Biochemist: What is the target, and what do we start from?

Structural biologist: It is an ASCH domain-containing protein from Caldilineaceae, possibly just one domain of it. The binder is a nanobody.

Biochemist: The target sequence is MRIVNRRTVIAKHGHADEAVKLLKGGEIVSRVYRSHYGTFDAVALEVEFESVEAMERGWAEWGATAEAEQFMKRWVEITEPGGTNEVWILE

The starting nanobody is QVQLVESGGGSVQAGGSLRLSCAASGSTDSIYAMGWFRQAPGKEREGVAALRVDYGSTYYADSVKGRFTVSLDNAKNTVYLQMNSLKPEDTALYYCAAETKPNMYLLRPKYYDYWGQGTQVTVSA

Folding the sequences together gives this model.
Amino acid sequence: MRIVNRRTVIAKHGHADEAVKLLKGGEIVSRVYRSHYGTFDAVALEVEFESVEAMERGWAEWGATAEAEQFMKRWVEITEPGGTNEVWILE
Amino acid sequence: QVQLVESGGGSVQAGGSLRLSCAASGSTDSIYAMGWFRQAPGKEREGVAALRVDYGSTYYADSVKGRFTVSLDNAKNTVYLQMNSLKPEDTALYYCAAETKPNMYLLRPKYYDYWGQGTQVTVSA
Repeated sequence: MRIVNRRTVIAKHGHADEAVKLLKGGEIVSRVYRSHYGTFDAVALEVEFESVEAMERGWAEWGATAEAEQFMKRWVEITEPGGTNEVWILE
Repeated sequence: QVQLVESGGGSVQAGGSLRLSCAASGSTDSIYAMGWFRQAPGKEREGVAALRVDYGSTYYADSVKGRFTVSLDNAKNTVYLQMNSLKPEDTALYYCAAETKPNMYLLRPKYYDYWGQGTQVTVSA
């Protein structure tokens, strides 16, 4: 069952451009969005997976990398806590 | 099933260029990504360049950025690797590969389901 995992956060004031840059960096195959009208400073990442199991395995593998550790150090500095983590079924 | 046929390998002096081609046939509508990998003697197979088929996003190993370009001709189901400014370190057997499942990474060999036979690229000093 193919899915899209969409993760949305609010960048801290003045940091939306950097948040987009961080999300677009690295090897992860994704789509990155920034709000144009709507919630101010919202940015989103979408990643496709063949299943929820593949998604869980993929993020676990990413979370164990040095690249993820470096990403998270800056990410927490430039984004608000919280956000949304969604899974959508591709029909 | 997907079949991949590479061509365009050969010998060239350092600083030269080569263009590799990979024609895909069979169940090509199921292809998510196509990529180029290489393996030098005694080394593991490594990702070189890859692209998403549906919107053409490209990904490159750091060692080839600015020198290599991957592109797709959708009408022919053919992916190309333009290799410029070749170095002796680029000498390897080059493989075309296709991925039929969405995965987080395009330059990791373990995510690719279908592989070509390989084409040799030799770069002399």

Where is the site?

Structural biologist: It spans the target's Gly25 to Arg31, Val47 to Glu50 and a helical patch around Trp59 and Trp62, plus Arg2 and Leu90. Numbering is sequential along each chain, not by an antibody scheme. Every structure and outcome here is a computed prediction, not a measurement. Each round mutates the best nanobody so far, the template, and the starting one has no reliable docking position.

Biochemist: Does Leu106 to Phe, in CDR3, mature affinity?

Structural biologist: No, predicted affinity stays about flat. Neither version docks convincingly, so there are no contacts to compare. The template stays.

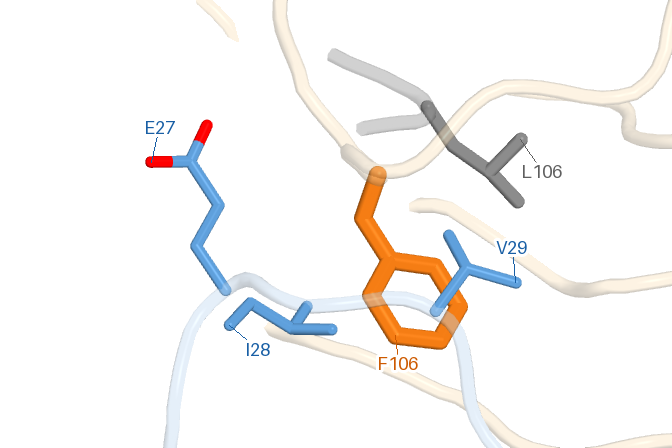
Leu106 to Phe near the target's Glu27, Ile28 and Val29, with the old side chain gray, the new one orange and target residues blue. Throughout, dashed lines are the polar contacts of just the one model drawn; the text counts only contacts that most of the models share.

Biochemist: Is Pro102 to Ala, also in CDR3, an improvement?

Structural biologist: No, it is a predicted step backward, and we keep proline. Losing its ring may loosen the loop, but with neither version placed reliably, contacts can't tell us.

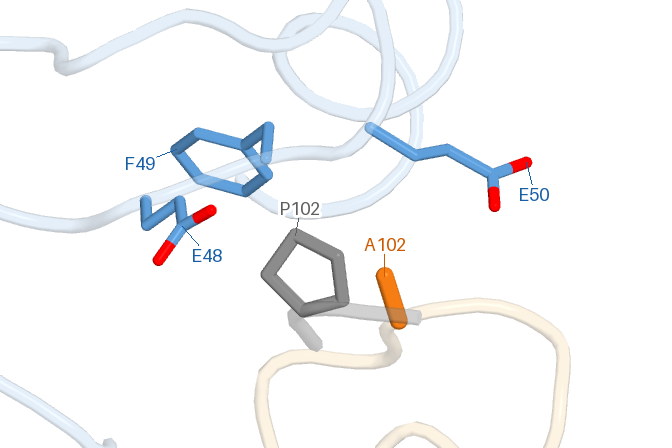
Pro102 to Ala near the target's Glu48, Phe49 and Glu50.

Biochemist: Does Asn103 to Ile, next door, make a weaker or stronger partner?

Structural biologist: Stronger, the prediction says, and it becomes the template. A credible complex appears, with the nanobody's Met104 nestled against the target's Ile28, Phe49, Gly58 and Trp59 and hydrogen-bonded, backbone to backbone, with its Val29. Ile103 itself only grazes that valine, so the branched side chain may help by shaping the loop.

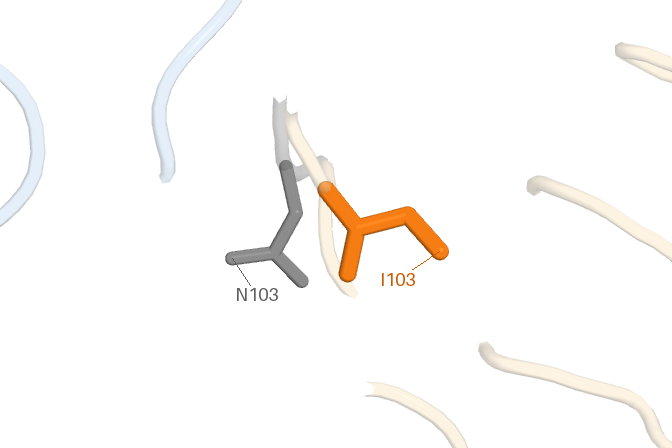
Asn103 to Ile, with no target residue close enough to draw.

Biochemist: What do Met104 to Trp, Tyr105 to Phe and Leu106 to Tyr together do to affinity?

Structural biologist: They reduce predicted affinity sharply, so the template stands. Met104 had its hydrophobic niche, Tyr105 lay against the target's Glu27 and Ile28, and Leu106 against its Val29. Now the docking is uncertain. Tryptophan may be too bulky for the niche, though it isn't tested alone.

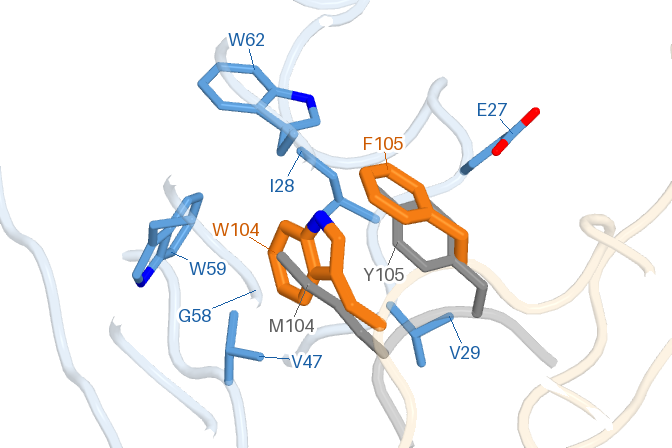
Met104 to Trp and Tyr105 to Phe near the target's Ile28, Trp59 and Trp62.

Biochemist: Would Pro102 to Phe with Tyr105 to Arg count as affinity-maturing?

Structural biologist: No, the pair erodes predicted affinity and is dropped. Pro102 rested against the target's Arg2 and Glu48 to Glu50, and Tyr105 against its Glu27 and Ile28. The variant has no dependable placement, so contacts can't assign blame.

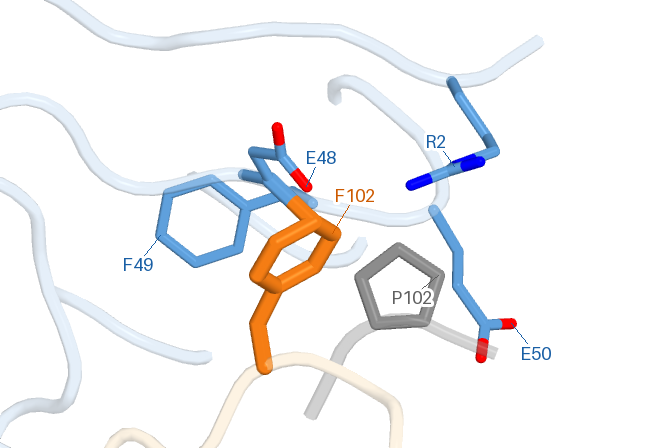
Pro102 to Phe near the target's Arg2, Glu48, Phe49 and Glu50.

Biochemist: Does Tyr105 to His with Leu106 to Asn improve on the template?

Structural biologist: No, it is a large predicted step backward, and the template holds. The docking becomes unreliable, perhaps because these more polar side chains cover the target's Ile28 and Val29 less well than tyrosine and leucine.

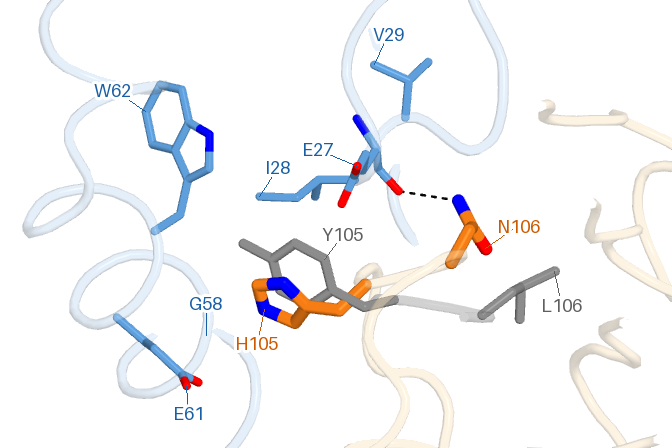
Tyr105 to His and Leu106 to Asn near the target's Glu27, Ile28 and Val29.

Biochemist: Is Tyr105 to Arg with Lys110 to Ser, both in CDR3, weaker or stronger?

Structural biologist: Stronger, as modelled, and both enter the template. Arg105 gives up tyrosine's contact with the target's Ile28 but forms a salt bridge with its Glu27, while our Met104 also reaches the target's Trp62. Neither residue at our position 110 touches the target consistently. Charge pairing is the likely gain, though the mutations aren't separated.

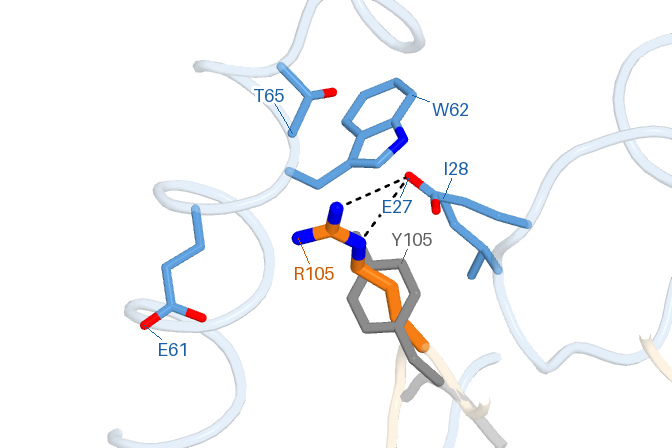
Tyr105 to Arg near the target's Glu27, Ile28 and Trp62.

Biochemist: What happens to affinity with Met104 to Ile, Arg105 to Phe and Arg108 to His?

Structural biologist: Predicted affinity falls steeply, and none is kept. The model can no longer place the nanobody. Phenylalanine cannot form the salt bridge, and branched isoleucine may fit methionine's niche poorly. Arg108 only brushed the target's Glu27.

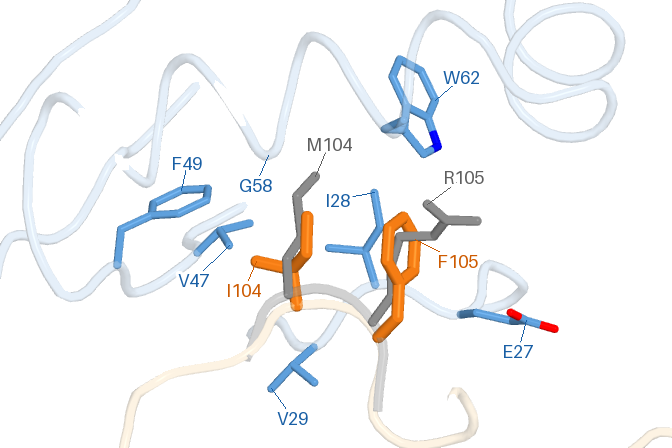
Met104 to Ile and Arg105 to Phe near the target's Glu27, Phe49 and Trp62.

Biochemist: Do Tyr55 to Leu in CDR2, Leu106 to Ala and Arg108 to Pro mature affinity?

Structural biologist: Yes, predicted affinity rises greatly, and all three join the template. Leu55 still leans on the target's Arg31, without tyrosine's hydrogen bond. Ala106 trades leucine's contact with the target's Val29 for a backbone-to-backbone hydrogen bond with its Glu27, which Pro108 only skims. Our Met104 gains the target's Val47, although our Arg52 now sits near the like-charged target Arg31. A small residue and a rigid proline may seat CDR3 more closely, but the credit is shared.

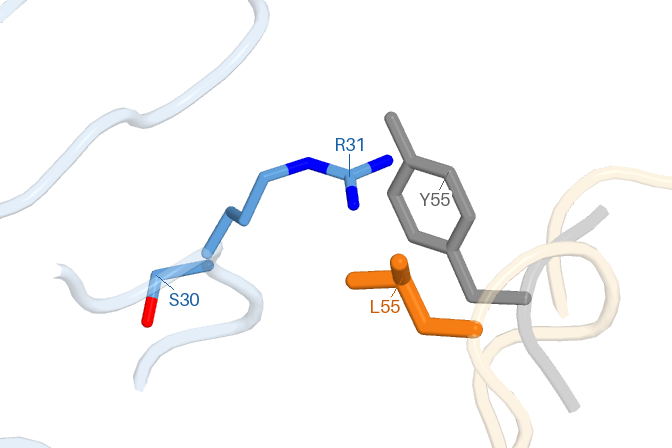
Tyr55 to Leu near the target's Ser30 and Arg31.

Biochemist: Is Ala106 to Leu with Tyr111 to Asp, in CDR3, an improvement?

Structural biologist: No, it is a predicted step backward, so the template stays. Leu106 regains the target's Val29 but loses the backbone bond to its Glu27. Asp111 loses tyrosine's hydrogen bond to the target's Glu61, which would tend to repel it. A new backbone hydrogen bond between our Thr100 and the target's Arg2 apparently doesn't compensate.

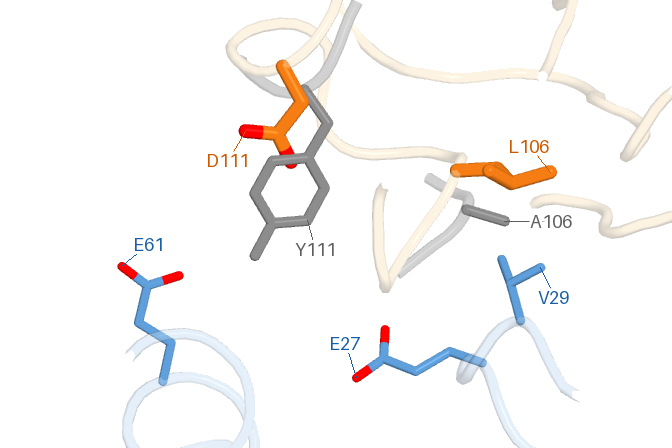
Ala106 to Leu and Tyr111 to Asp near the target's Glu27, Val29 and Glu61.

Biochemist: Do Leu55 to Asn, Tyr59 to Gln and Lys101 to Thr give a weaker or stronger partner?

Structural biologist: Much weaker, by prediction, and all are discarded. In CDR2, Leu55 lay against the target's Arg31 and Tyr59 against its Glu27 and Val29, while Lys101 in CDR3 just reached its Glu50. No trustworthy complex remains, possibly because the amides offer less nonpolar surface.

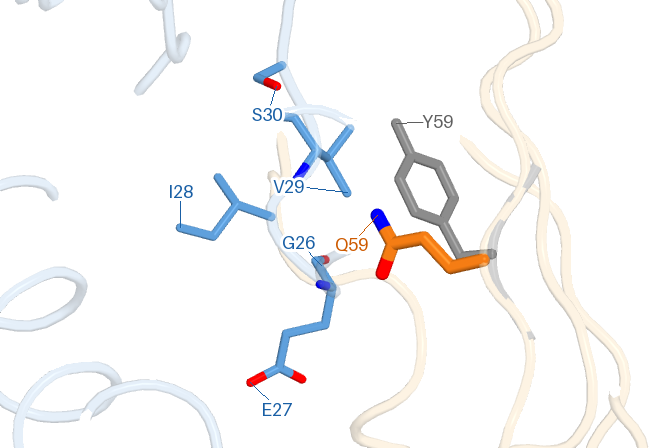
Tyr59 to Gln, laid onto the earlier design's pose, near the target's Glu27, Ile28 and Val29.

Biochemist: What does Ile103 to Arg do to affinity?

Structural biologist: It greatly reduces predicted affinity, so isoleucine stays. Either residue only grazes the target's Val29. Our Tyr32, in CDR1, leaves that valine and hydrogen-bonds to the target's Arg2 and Glu48, while our Pro102 swaps the target's Arg2 for its Glu50. These changes don't explain so large a loss, though they suggest position 103 influences its neighbors.

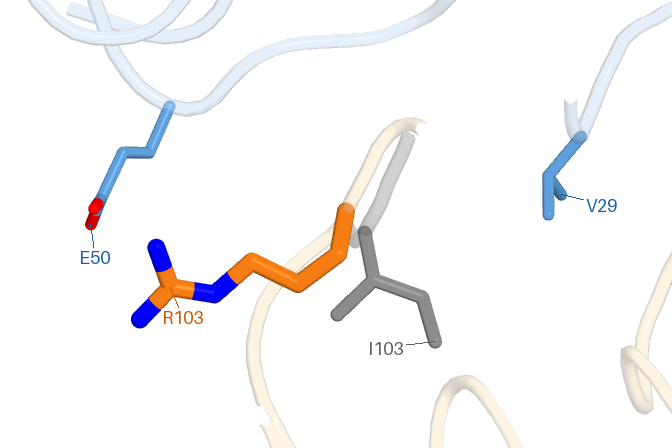
Ile103 to Arg near the target's Val29 and Glu50.

Biochemist: Is Ile103 to His with Ala106 to Leu affinity-maturing?

Structural biologist: No, it badly erodes predicted affinity, and the template is unchanged. Ile103 skimmed the target's Val29 and Ala106 bonded to its Glu27 backbone, but the variant has no settled position. Either mutation could be disturbing the loop.

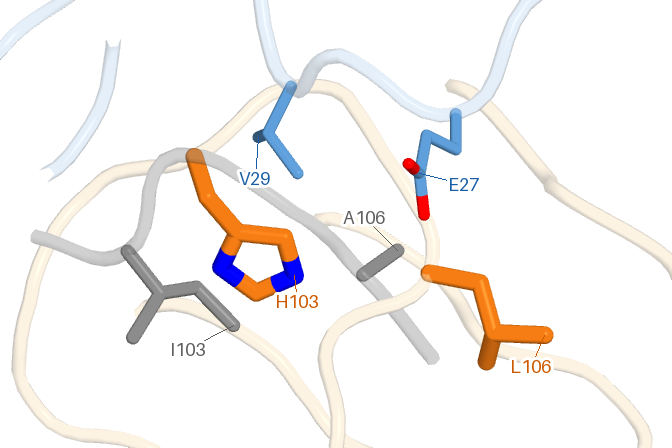
Ala106 to Leu and Ile103 to His, laid onto the earlier design's pose, near the target's Glu27 and Val29.

Biochemist: Is Arg52 to Tyr, in CDR2, an improvement?

Structural biologist: No, it is predicted to be on par, so arginine stays. Tyrosine keeps the contact with the target's Val29 and removes the like-charge pairing with its Arg31, and our Leu55 gains the target's Ser30. But our Tyr32 loses the target's Val29, our Met104 loses its Val47, and our Ala106 loses the backbone bond. The effects may cancel.

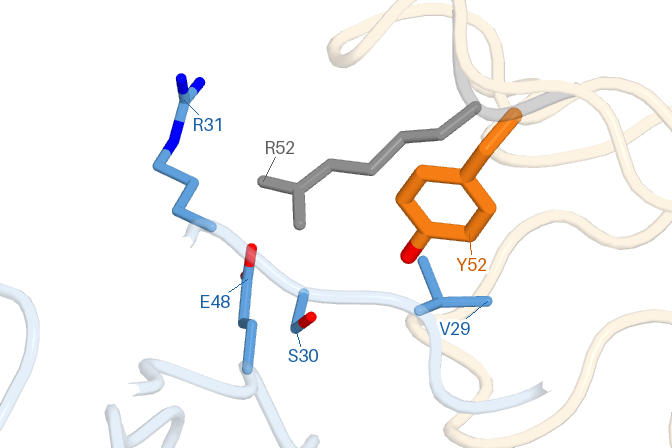
Arg52 to Tyr near the target's Val29, Ser30, Arg31 and Glu48.

Biochemist: Is the Arg105 to Asn variant weaker or stronger?

Structural biologist: Far weaker, as computed, so we keep arginine. It lay against the target's Trp62 and salt-bridged its Glu27. With short, neutral asparagine the docking becomes doubtful. Since this mutation comes alone, it suggests that arginine's reach, charge or both matter.

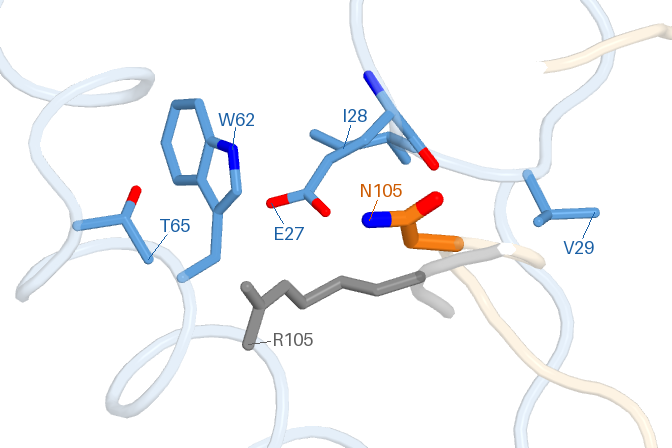
Arg105 to Asn, laid onto the earlier design's pose, near the target's Glu27 and Trp62.

Biochemist: How do Met104 to Trp, Arg105 to Trp and Ala106 to Phe affect affinity?

Structural biologist: They cut predicted affinity drastically and are rejected. The old residues supplied the hydrophobic anchor, the salt bridge and backbone bonds to the target's Val29 and Glu27. The variant finds no convincing fit, plausibly because consecutive aromatics crowd a closely seated loop.

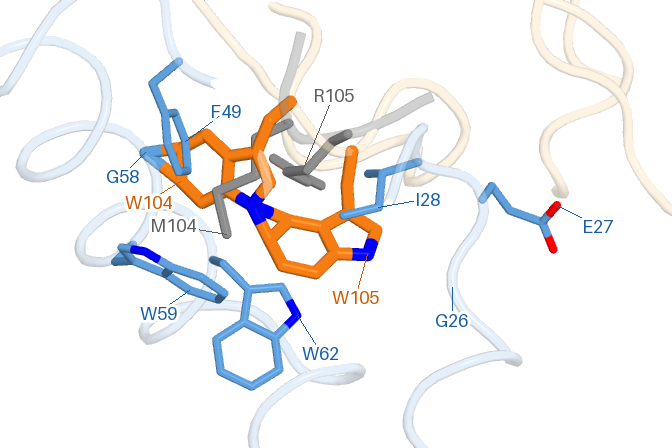
Met104 to Trp and Arg105 to Trp near the target's Glu27, Ile28, Trp59 and Trp62.

Biochemist: Would Leu55 to Trp with Arg105 to His mature affinity?

Structural biologist: No, predicted affinity erodes severely, and the template stands. The nanobody shifts. Trp55 spreads beyond the target's Arg31 onto its Val29 and Ser30, while His105 touches the target's Ile28 instead of its Glu27 and Trp62. The salt bridge goes, as do our Met104's contact with the target's Val47 and our Tyr111's bond to its Glu61. Broader contact at one spot seems not to repay those losses.

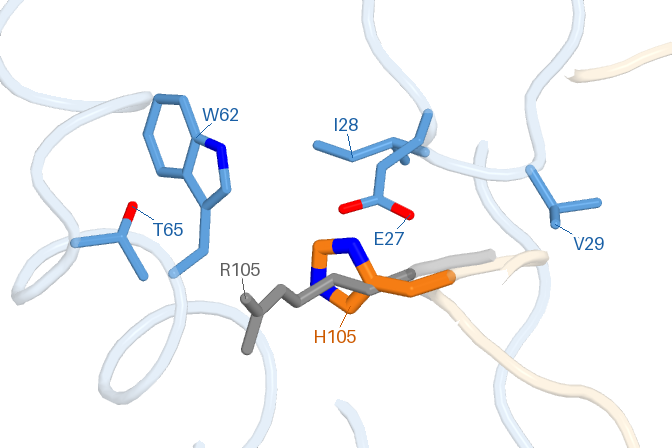
Arg105 to His near the target's Glu27, Ile28 and Trp62.

Biochemist: Is Pro102 to Phe, on its own, an improvement on the template?

Structural biologist: Yes, a predicted improvement, and it is kept. Phe102 retains proline's contacts with the target's Arg2, Glu48 and Phe49, adds its Glu50 and Leu90, and forms a backbone hydrogen bond with that Glu50. Our Tyr32 hydrogen-bonds to the target's Glu48, and our Lys101 settles against its Glu50. The larger ring probably covers this patch more fully. The same mutation was in an earlier losing pair, so its value seems to depend on the surrounding sequence.

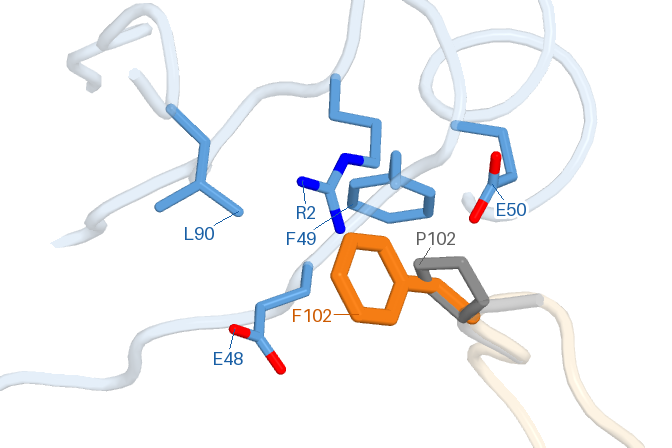
Pro102 to Phe near the target's Arg2, Glu48, Phe49, Glu50 and Leu90.

Biochemist: Which design is best overall?

Structural biologist: That one, with a confidently modelled interface and far better predicted binding than the start. It carries Tyr55 to Leu, Pro102 to Phe, Asn103 to Ile, Tyr105 to Arg, Leu106 to Ala, Arg108 to Pro and Lys110 to Ser.

Its sequence is QVQLVESGGGSVQAGGSLRLSCAASGSTDSIYAMGWFRQAPGKEREGVAALRVDLGSTYYADSVKGRFTVSLDNAKNTVYLQMNSLKPEDTALYYCAAETKFIMRALPPSYYDYWGQGTQVTVSA

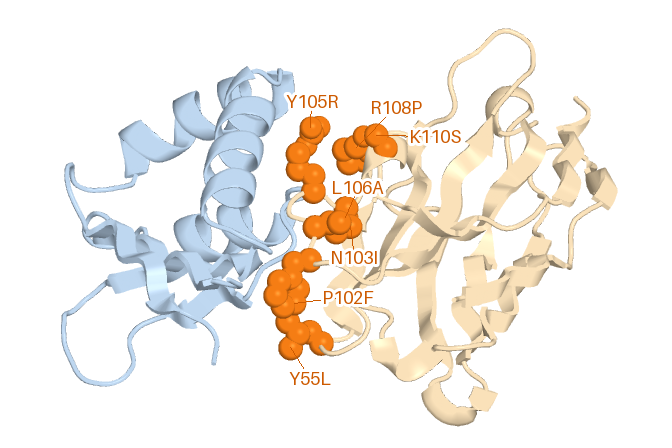
The whole final complex, with the target pale blue, the binder pale orange and side chains that differ from the start as orange spheres.

Biochemist: So what does this target want from a binder?

Structural biologist: The predictions favor an interface centered on CDR3. At the nanobody's 104, they favor a flexible hydrophobic methionine among the target's Ile28, Val47, Phe49, Trp59 and Trp62. At 105 they favor a long, positive arginine for the target's Glu27, and at 102, once the rest is in place, an aromatic ring reaching its Phe49 and Leu90. Isoleucine suits 103 despite little contact. The best design also has a small alanine at 106 and backbone bonds to the target's Glu27 and Val29.

Around that core, our Tyr32 and Arg52 engage the target's Glu48, our Tyr111 its Glu61, our Leu55 its Arg31, and our Tyr59 its Glu27 and Val29. Position 52 tolerates tyrosine too.

The predictions argue against arginine at 103 and against giving up Arg105. Less certainly, since these mutations come only in combinations, they disfavor bulky or branched replacements for Met104, enlarging Ala106, an acid at 111, and amides at 55 and 59.